Mutating an antibody Fv against a DUF3055 family protein

The target is a DUF3055 family protein from Radiobacillus: MEANEMGKSFLEDKHIQIPARKVSFKGKYYRYDLLVVEEKEEDGNRIVLDLNGNRFTHMKLEDVEKEGFLEHALQLTEIEAEDIKPFLREILS

The starting Fv, numbered sequentially along each chain: VH: QVQLVQSGAEVKKPGASVKVSCKASGYTFTSNIMNWVRQAPGQGLEWIGWIFPGDGETKYNEKFKGRVTMTRDTSISTAYMELSRLRSDDTAVYYCATRDEDGPDVWAYWGQGTLVTVSS VL: DIQMTQSPSSLSASVGDRVTITCKASQNVNNRLAWFQQKPGKAPKALIYSAFNLLSGVPSRFSGSGSGTDFTLTISSLQPEDFATYYCQQSLRAPYTFGQGTKLEIK

Here is the predicted structure of the unmutated complex.
């Protein structure tokens, strides 16, 4: 009998299906590829994954306008953050 | 192939202005930020600012704001950097630089440089 | 402004040596760090972007490492054409800033 087998338990183990949007767009300066996942029962909240930068964050529409938020949360440059905002406004609205 | 060709060397007196040109070929001029950088003799590199030729938007290093103007002429794929009220410490080689339009955000292409000498 | 500090300011080495140059940023640059090589009378040449990635055509003896604020350029076996001045540069936020340079000289 293996110790791992006897000591292993999941705190939660659910199969879920969750709505997601895979979008690619060209901003003013660069191209962006995102996966946007809706969190169940969290009004307006999304998980936004930057597929090129391998970063993700939880985000609502109001977060897009917060100074420094996109740069910190997705590890974007100043230019990239400004470039992506119009598209995030549309996606999250 | 991307090429940036700059105007020739200039000698100026203090208080004058200089306008350096950078003619681009081999990529979509209107879709790429053009950076301007200078290097004083024996010194390091200093970013001056950028222009987006598509709409003429600019961003300047605050050190030069008020003395620098960046413009472009899209009909001849040429960017310009003008520095006014020159002083002796503006003596430097001035470079334009841009990225590969399909590549990463790094300045892969540079002009040959333009020496601007400001002598009293 | 983000300050970039390179060390050493100069170094002497022989062909075949392994050379390391360091770059320290005054704050996190989100790996938006490039390395440039410059020879006398020439424009800088980009070697590495995003801290780790070689540009096309750059020899594999060049490599970049580090994260956050501390970055290193390594030349694994120095060649005669590698004697130059090297600069790091951050592009996270304007003003984009360079290290003061590291002059690599033949011993």
């Amino acid at each position: 009998m293996e110790a791992n087998e006897m000591g292993k338990s999941f705190l939660e183990d659910k199969h879920i299906q969750i709505p997601a949007r895979k979008v690619s767009f060209k901003g003013k300066y660069y191209r962006y590829d995102l996966l946007v996942v809706e969190e169940k029962e969290e009004d307006g909240n999304r998980i936004v994954l930057d597929l090129n930068g391998n970063r993700f964050t939880h985000m609502k529409l109001e977060d897009v306008e917060k100074e420094g938020f996109l740069e910190h949360a997705l590890q974007l440059t100043e230019i990239e953050a400004e470039d992506i905002k119009p598209f995030l406004r549309e996606i999250l609205s | 192939q991307v090429q940036l060709v700059q105007s020739g060397a200039e000698v100026k007196k203090p208080g004058a202005s200089v306008k350096v040109s950078c003619k681009a070929s081999g990529y979509t001029f209107t879709s790429n930020i053009m950076n301007w950088v200078r290097q004083a003799p024996g010194q390091g590199l200093e970013w001056i600012g950028w222009i987006f030729p598509g709409d003429g938007e600019t961003k300047y290093n605050e050190k030069f704001k008020g003395r620098v103007t960046m413009t472009r002429d899209t009909s001849i794929s040429t960017a310009y950097m003008e520095l006014s009220r020159l002083r002796s410490d503006d003596t430097a080689v001035y470079y334009c630089a841009t990225r590969d339009e399909d590549g990463p955000d790094v300045w892969a292409y540079w002009g040959q440089g333009t020496l601007v000498t400001v002598s009293s | 402004d983000i300050q970039m500090t390179q060390s050493p300011s100069s170094l002497s080495a022989s062909v075949g040596d392994r050379v390391t140059i360091t770059c320290k940023a005054s704050q996190n640059v989100n790996n938006r760090l490039a390395w440039f090589q410059q020879k006398p009378g020439k424009a800088p040449k980009a070697l590495i972007y995003s801290a780790f990635n070689l540009l096309s055509g750059v020899p594999s003896r060049f490599s970049g490492s580090g994260s956050g604020t501390d970055f290193t350029l390594t030349i694994s076996s120095l060649q005669p054409e590698d004697f130059a001045t090297y600069y790091c540069q951050q592009s996270l936020r304007a003003p984009y800033t360079f290290g003061q340079g590291t002059k690599l000289e033949i011993k």

Every structure and outcome here comes from computation, with no affinity measured.

The first mutant changes P to R at position 104 of VH, in CDR-H3, and the predicted effect is positive. The proline has no steady contact, whereas the arginine lies against target Y30, Y32 and E80 and forms salt bridges with D50 and E80. A long, positive side chain plausibly suits this mix of rings and acids, even though VH D105 loses its hold on target Y30. This mutant becomes the template, the best design so far, on which the next is built.

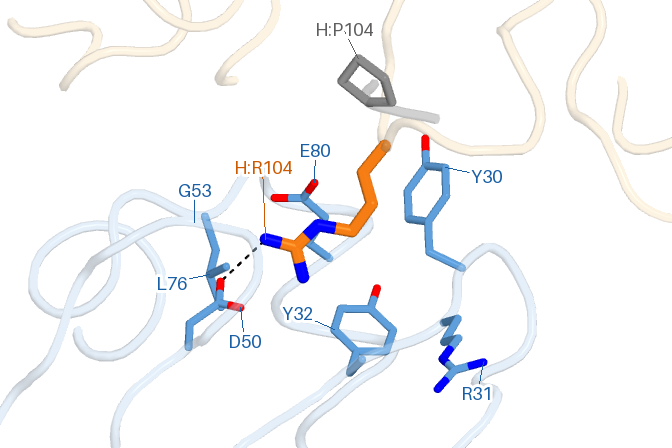
VH P to R at position 104, with the old side chain gray, the new one orange, and target residues including Y30, Y32, D50 and E80 blue. Each close-up shows one of several predicted models, with close polar atoms joined by dashes; only those that persist from model to model count as bonds in the text.

With N to Q at position 30 of VL, in CDR-L1, the mutant comes out far behind in the prediction. Both amides rest against target Q75, but only asparagine hydrogen-bonds to the backbone of target E71. VH D105 also ends up near target E80, a like charge. The extra methylene may put the amide out of register, and the template keeps N30.

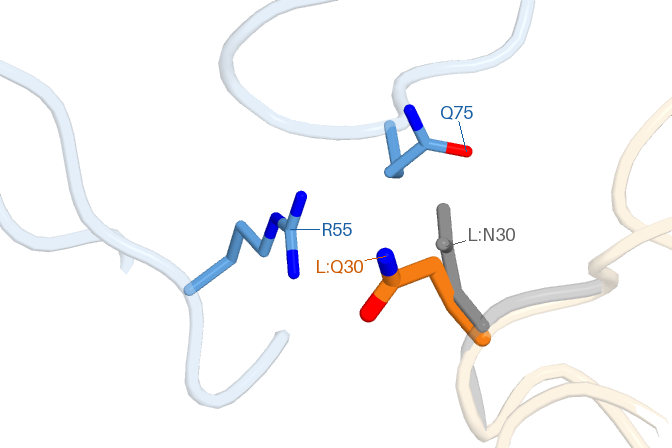
VL N to Q at position 30, with target R55 and Q75.

L to I at position 92 of VL, in CDR-L3, leaves the prediction about level. Both residues hydrogen-bond to target E78 backbone to backbone, which probably explains why the swap matters so little. The template is unchanged.

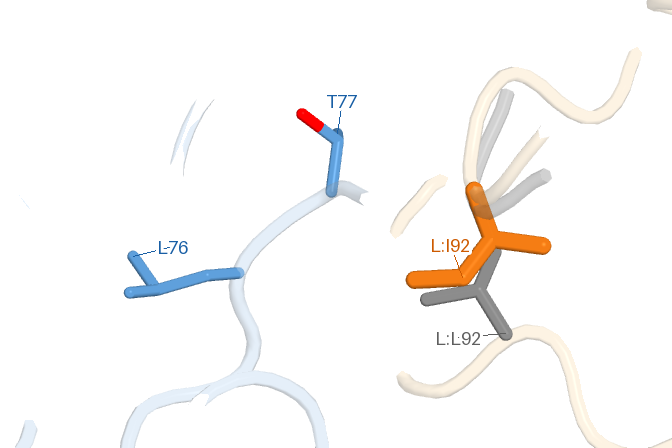
VL L to I at position 92, with target L76 and T77.

Next come two VL mutations, N to H at position 31 and R to E at position 93, and their predicted effect is negative. H31 hydrogen-bonds to target Q75, but N31's backbone bond and packing there are gone. R93 lies against target E78, while E93, now sharing its charge, makes no steady contact. The pose shifts too: VH S31 and I33 pick up target K26 and Y30, respectively, but VH R104 loses Y30, Y32 and D50. Either mutation could be responsible, and neither is kept.

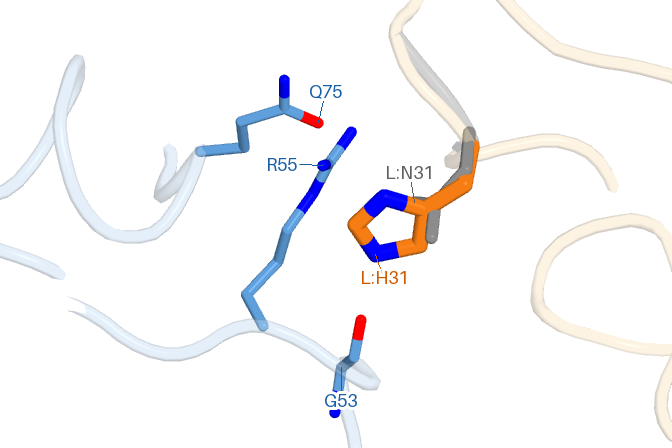
VL N to H at position 31, with target G53, R55 and Q75.

Combining R to H at position 32 with Y to Q at position 96, both in VL, puts the mutant behind the template. H32 hydrogen-bonds to the backbone of target Q75 and T77 and packs against L76 and T77, but lacks arginine's salt bridge to E80. Q96 gives up a faint contact with target I79. The missing charge is a plausible cause, though it isn't tested alone, and both are dropped.

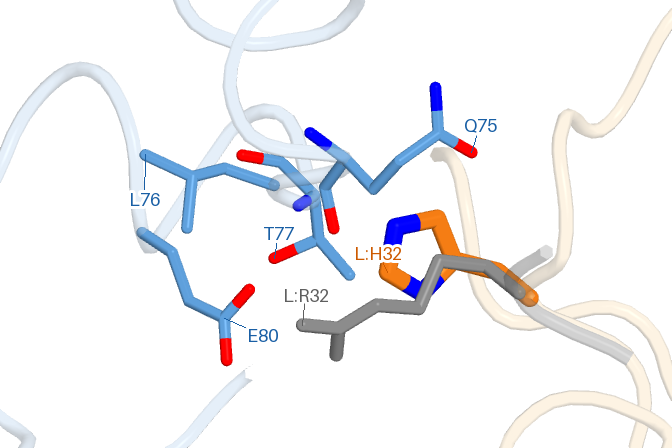
VL R to H at position 32, with target Q75, L76, T77 and E80.

A to D at position 94 of VL makes no real difference to the prediction. Alanine only grazes target E78, and aspartate has no steady partner. VH R104 loses target Y30, Y32 and D50 in this model, so the contacts don't readily explain the tie. The template keeps A94.

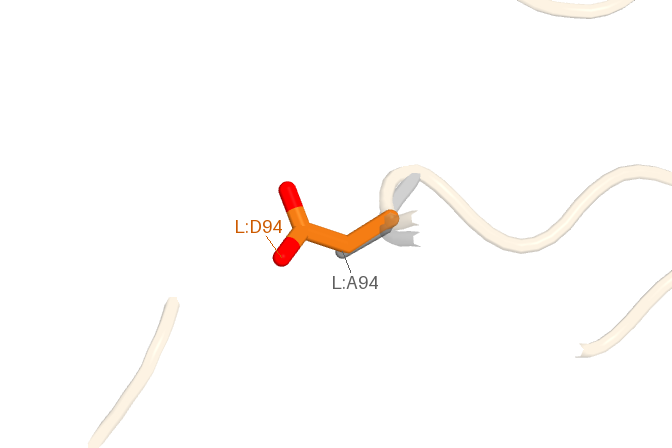
VL A to D at position 94, with no target residue near enough to draw.

For W to I at position 50 with D to A at position 55, both in CDR-H2 of VH, the predicted effect is strongly negative. In the template, W50 packs against target Y29 and I79, and D55 forms a salt bridge with target K28. The mutant cannot be placed confidently, so its contacts are unknown. Removing a broad ring and a charge pair together may be too much, and both mutations are discarded.

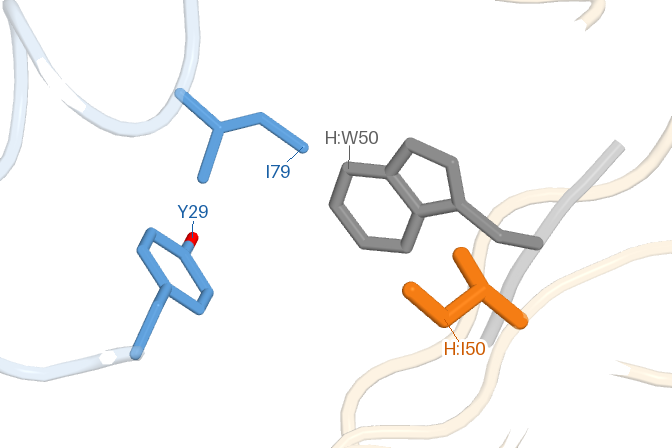
VH W to I at position 50, with target Y29 and I79.

A mutant with N to S at position 30 and R to Y at position 32 of VL comes out behind. S30 hydrogen-bonds to target R55 instead of the E71 backbone. Y32 hydrogen-bonds to target E80 and packs against it, but without arginine's salt bridge or its contacts with Q75 and T77. VH W50 also loses target Y29, and VH R104 its packing on E80. The new bonds seem a poor trade, and the template stands.

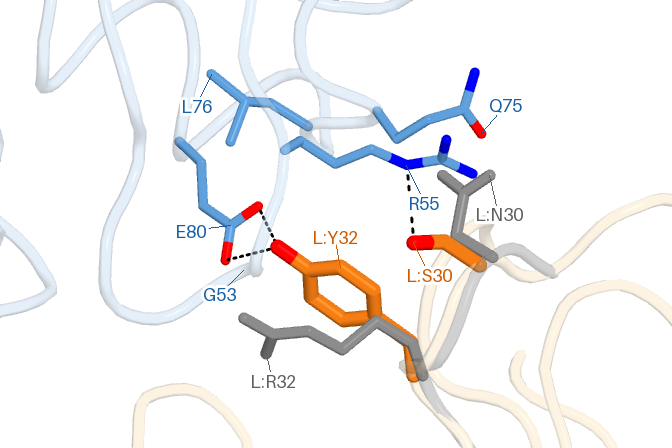
VL R to Y at position 32 and N to S at position 30, with target R55, Q75, L76 and E80.

Pairing E to D at position 57 of VH with N to Y at position 31 of VL has a negative predicted effect. E57 forms a salt bridge with target K28 and a hydrogen bond with Y29, whereas the shorter aspartate hardly reaches either. VL Y31 leaves target Q75 to bond with the backbone of G53. Meanwhile VL N30 loses target E71, VL R32 loses T77, and VH D105 nears the like-charged E80. With losses on both chains, blame can't be assigned, and neither mutation stays.

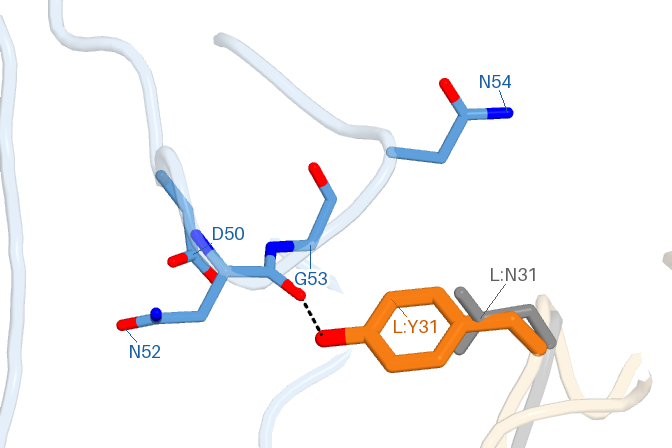
VL N to Y at position 31, with target D50, N52, G53 and N54.

D to T at position 55 plus R to Y at position 104, both in VH, falls far behind in the prediction. No reliable pose emerges, but neutral side chains cannot replace the salt bridges from VH D55 to target K28 and from VH R104 to target D50 and E80. That likely matters, and the template keeps both charges.

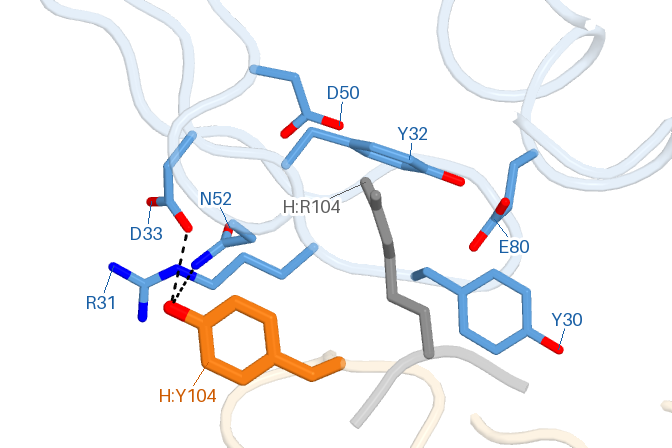
VH R to Y at position 104, with target residues including Y30, Y32, D50 and E80.

The predicted effect of F to H at position 52 of VH is negative. Histidine still packs against target K28 and Y29 and adds a hydrogen bond to the K28 backbone. Elsewhere, though, VH W50 loses target I79, and VL N30 and R32 lose their bonds to the backbone of target E71 and Q75. A more polar ring may seat the Fv less well, so F52 remains.

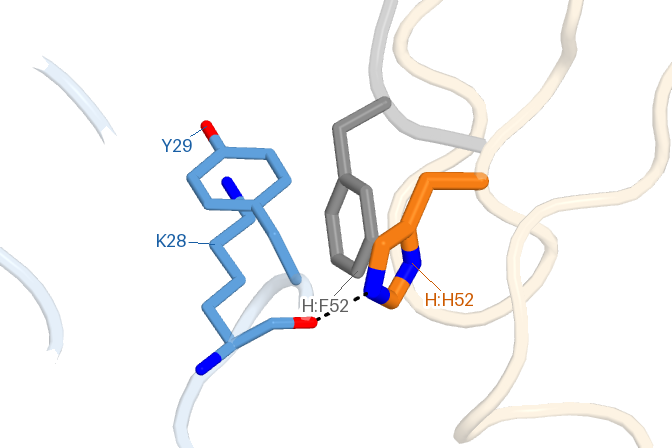
VH F to H at position 52, with target K28 and Y29.

F to Y at position 52 of VH, together with R to F at position 93 of VL, also comes out behind. Tyrosine keeps the packing and adds the same bond to the target K28 backbone, while VL F93 only skims target E78. A preference for a nonpolar ring at VH 52 would fit both mutants, but losing the VL arginine could account for this one. Neither mutation carries forward.

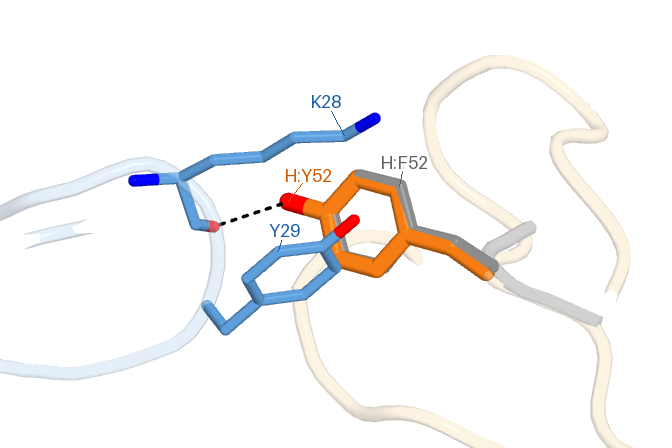
VH F to Y at position 52, with target K28 and Y29.

Changing I to V at position 33 of VH, in CDR-H1, has a large negative effect in the prediction. Both residues pack against target Y29. One carbon fewer might loosen the fit, but the contacts don't explain a drop this big. The template keeps isoleucine.

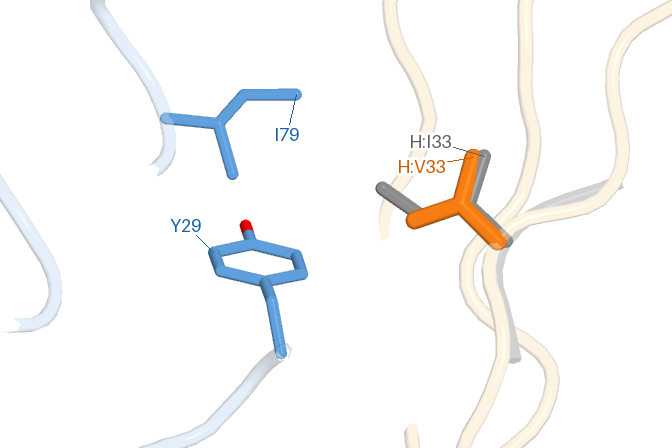
VH I to V at position 33, with target Y29 and I79.

With S to D at position 31 of VH and L to Q at position 92 of VL, the mutant comes out ahead. The serine just brushes target Y29, while aspartate forms a salt bridge with target K26. VL Q92 keeps the backbone bond to target E78 and adds a hydrogen bond to the backbone of L76. Each finds a new polar partner, so either or both may help. This is the new template.

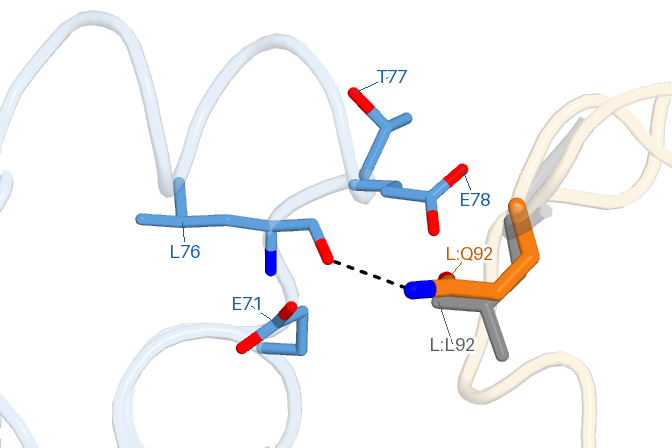
VL L to Q at position 92, with target E71, L76, T77 and E78.

The predicted effect is positive for R to K at position 32 with A to S at position 94, both in VL. Lysine keeps arginine's contacts with target Q75, T77 and E80, salt bridge included, and adds packing against L76. S94, like alanine, only grazes target E78. VH D105 gains target T77, while VL N30 loses its bond to E71. A slimmer cation may fit better, though the serine's share is unknown. Both mutations join the template.

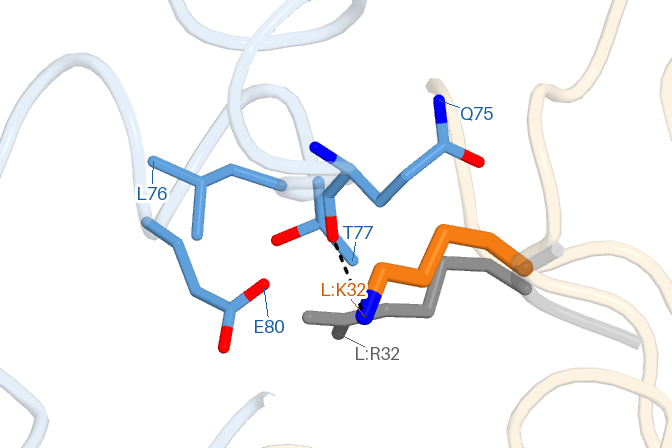
VL R to K at position 32, with target Q75, L76, T77 and E80.

N to Y at position 30 and R to K at position 93 of VL leave the mutant behind in the prediction. In this template N30 hydrogen-bonds to target H72; tyrosine packs against E71, H72 and Q75 without that bond. VL K93 makes only slight contact with target E78, VL N31 loses Q75, and VH D105 loses T77. The bulky ring may displace its neighbors, and the pair is dropped.

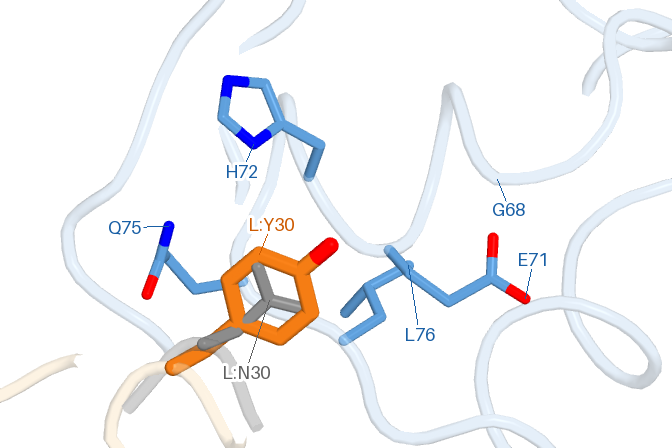
VL N to Y at position 30, with target residues including E71, H72 and Q75.

F to Y at position 52 of VL, in CDR-L2, with Q to V at position 92 of VL, has a negative predicted effect. Either ring sits at the fringe of target R55. Valine keeps the backbone bond to target E78 but loses glutamine's bond to L76, which seems the likelier cost. The template stays as it is.

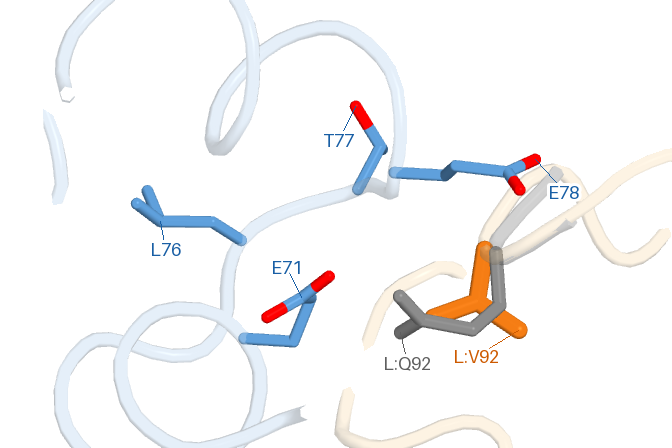
VL Q to V at position 92, with target E71, L76, T77 and E78.

The best design overall comes out far ahead of the start, with a confidently predicted interface. It carries D31 and R104 in VH and K32, Q92 and S94 in VL: VH: QVQLVQSGAEVKKPGASVKVSCKASGYTFTDNIMNWVRQAPGQGLEWIGWIFPGDGETKYNEKFKGRVTMTRDTSISTAYMELSRLRSDDTAVYYCATRDEDGRDVWAYWGQGTLVTVSS VL: DIQMTQSPSSLSASVGDRVTITCKASQNVNNKLAWFQQKPGKAPKALIYSAFNLLSGVPSRFSGSGSGTDFTLTISSLQPEDFATYYCQQSQRSPYTFGQGTKLEIK

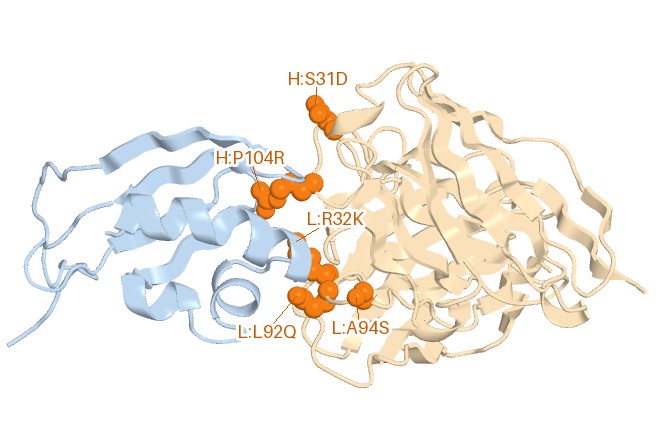
The final complex, with the target pale blue, the Fv pale orange and the side chains that differ from the start as orange spheres.

For this target, the predictions favor matching charge on both sides of the site. Target D50 and E80 take a long cation, VH R104, which also packs against target Y30 and Y32, and E80 takes a second, VL K32. Target K26 and K28 are met by acids at VH 31, 55 and 57. Around target Y29, the favored residues are the large hydrophobic VH I33, W50 and F52. Along target H72 to E78, the models favor hydrogen-bonding amides at VL N30, N31 and Q92, with VL R93 against E78. VL 94 appears tolerant.

On single-mutation evidence, the predictions argue against shrinking VH I33, putting histidine at VH 52 or lengthening VL N30. Less certainly, because the mutations come in pairs, they argue against neutralizing the salt-bridging residues, shortening VH E57, or replacing VH W50, VL N31 or VL R93. An extra hydrogen bond does not by itself put a design ahead, so check what the rest of the interface gives up for it.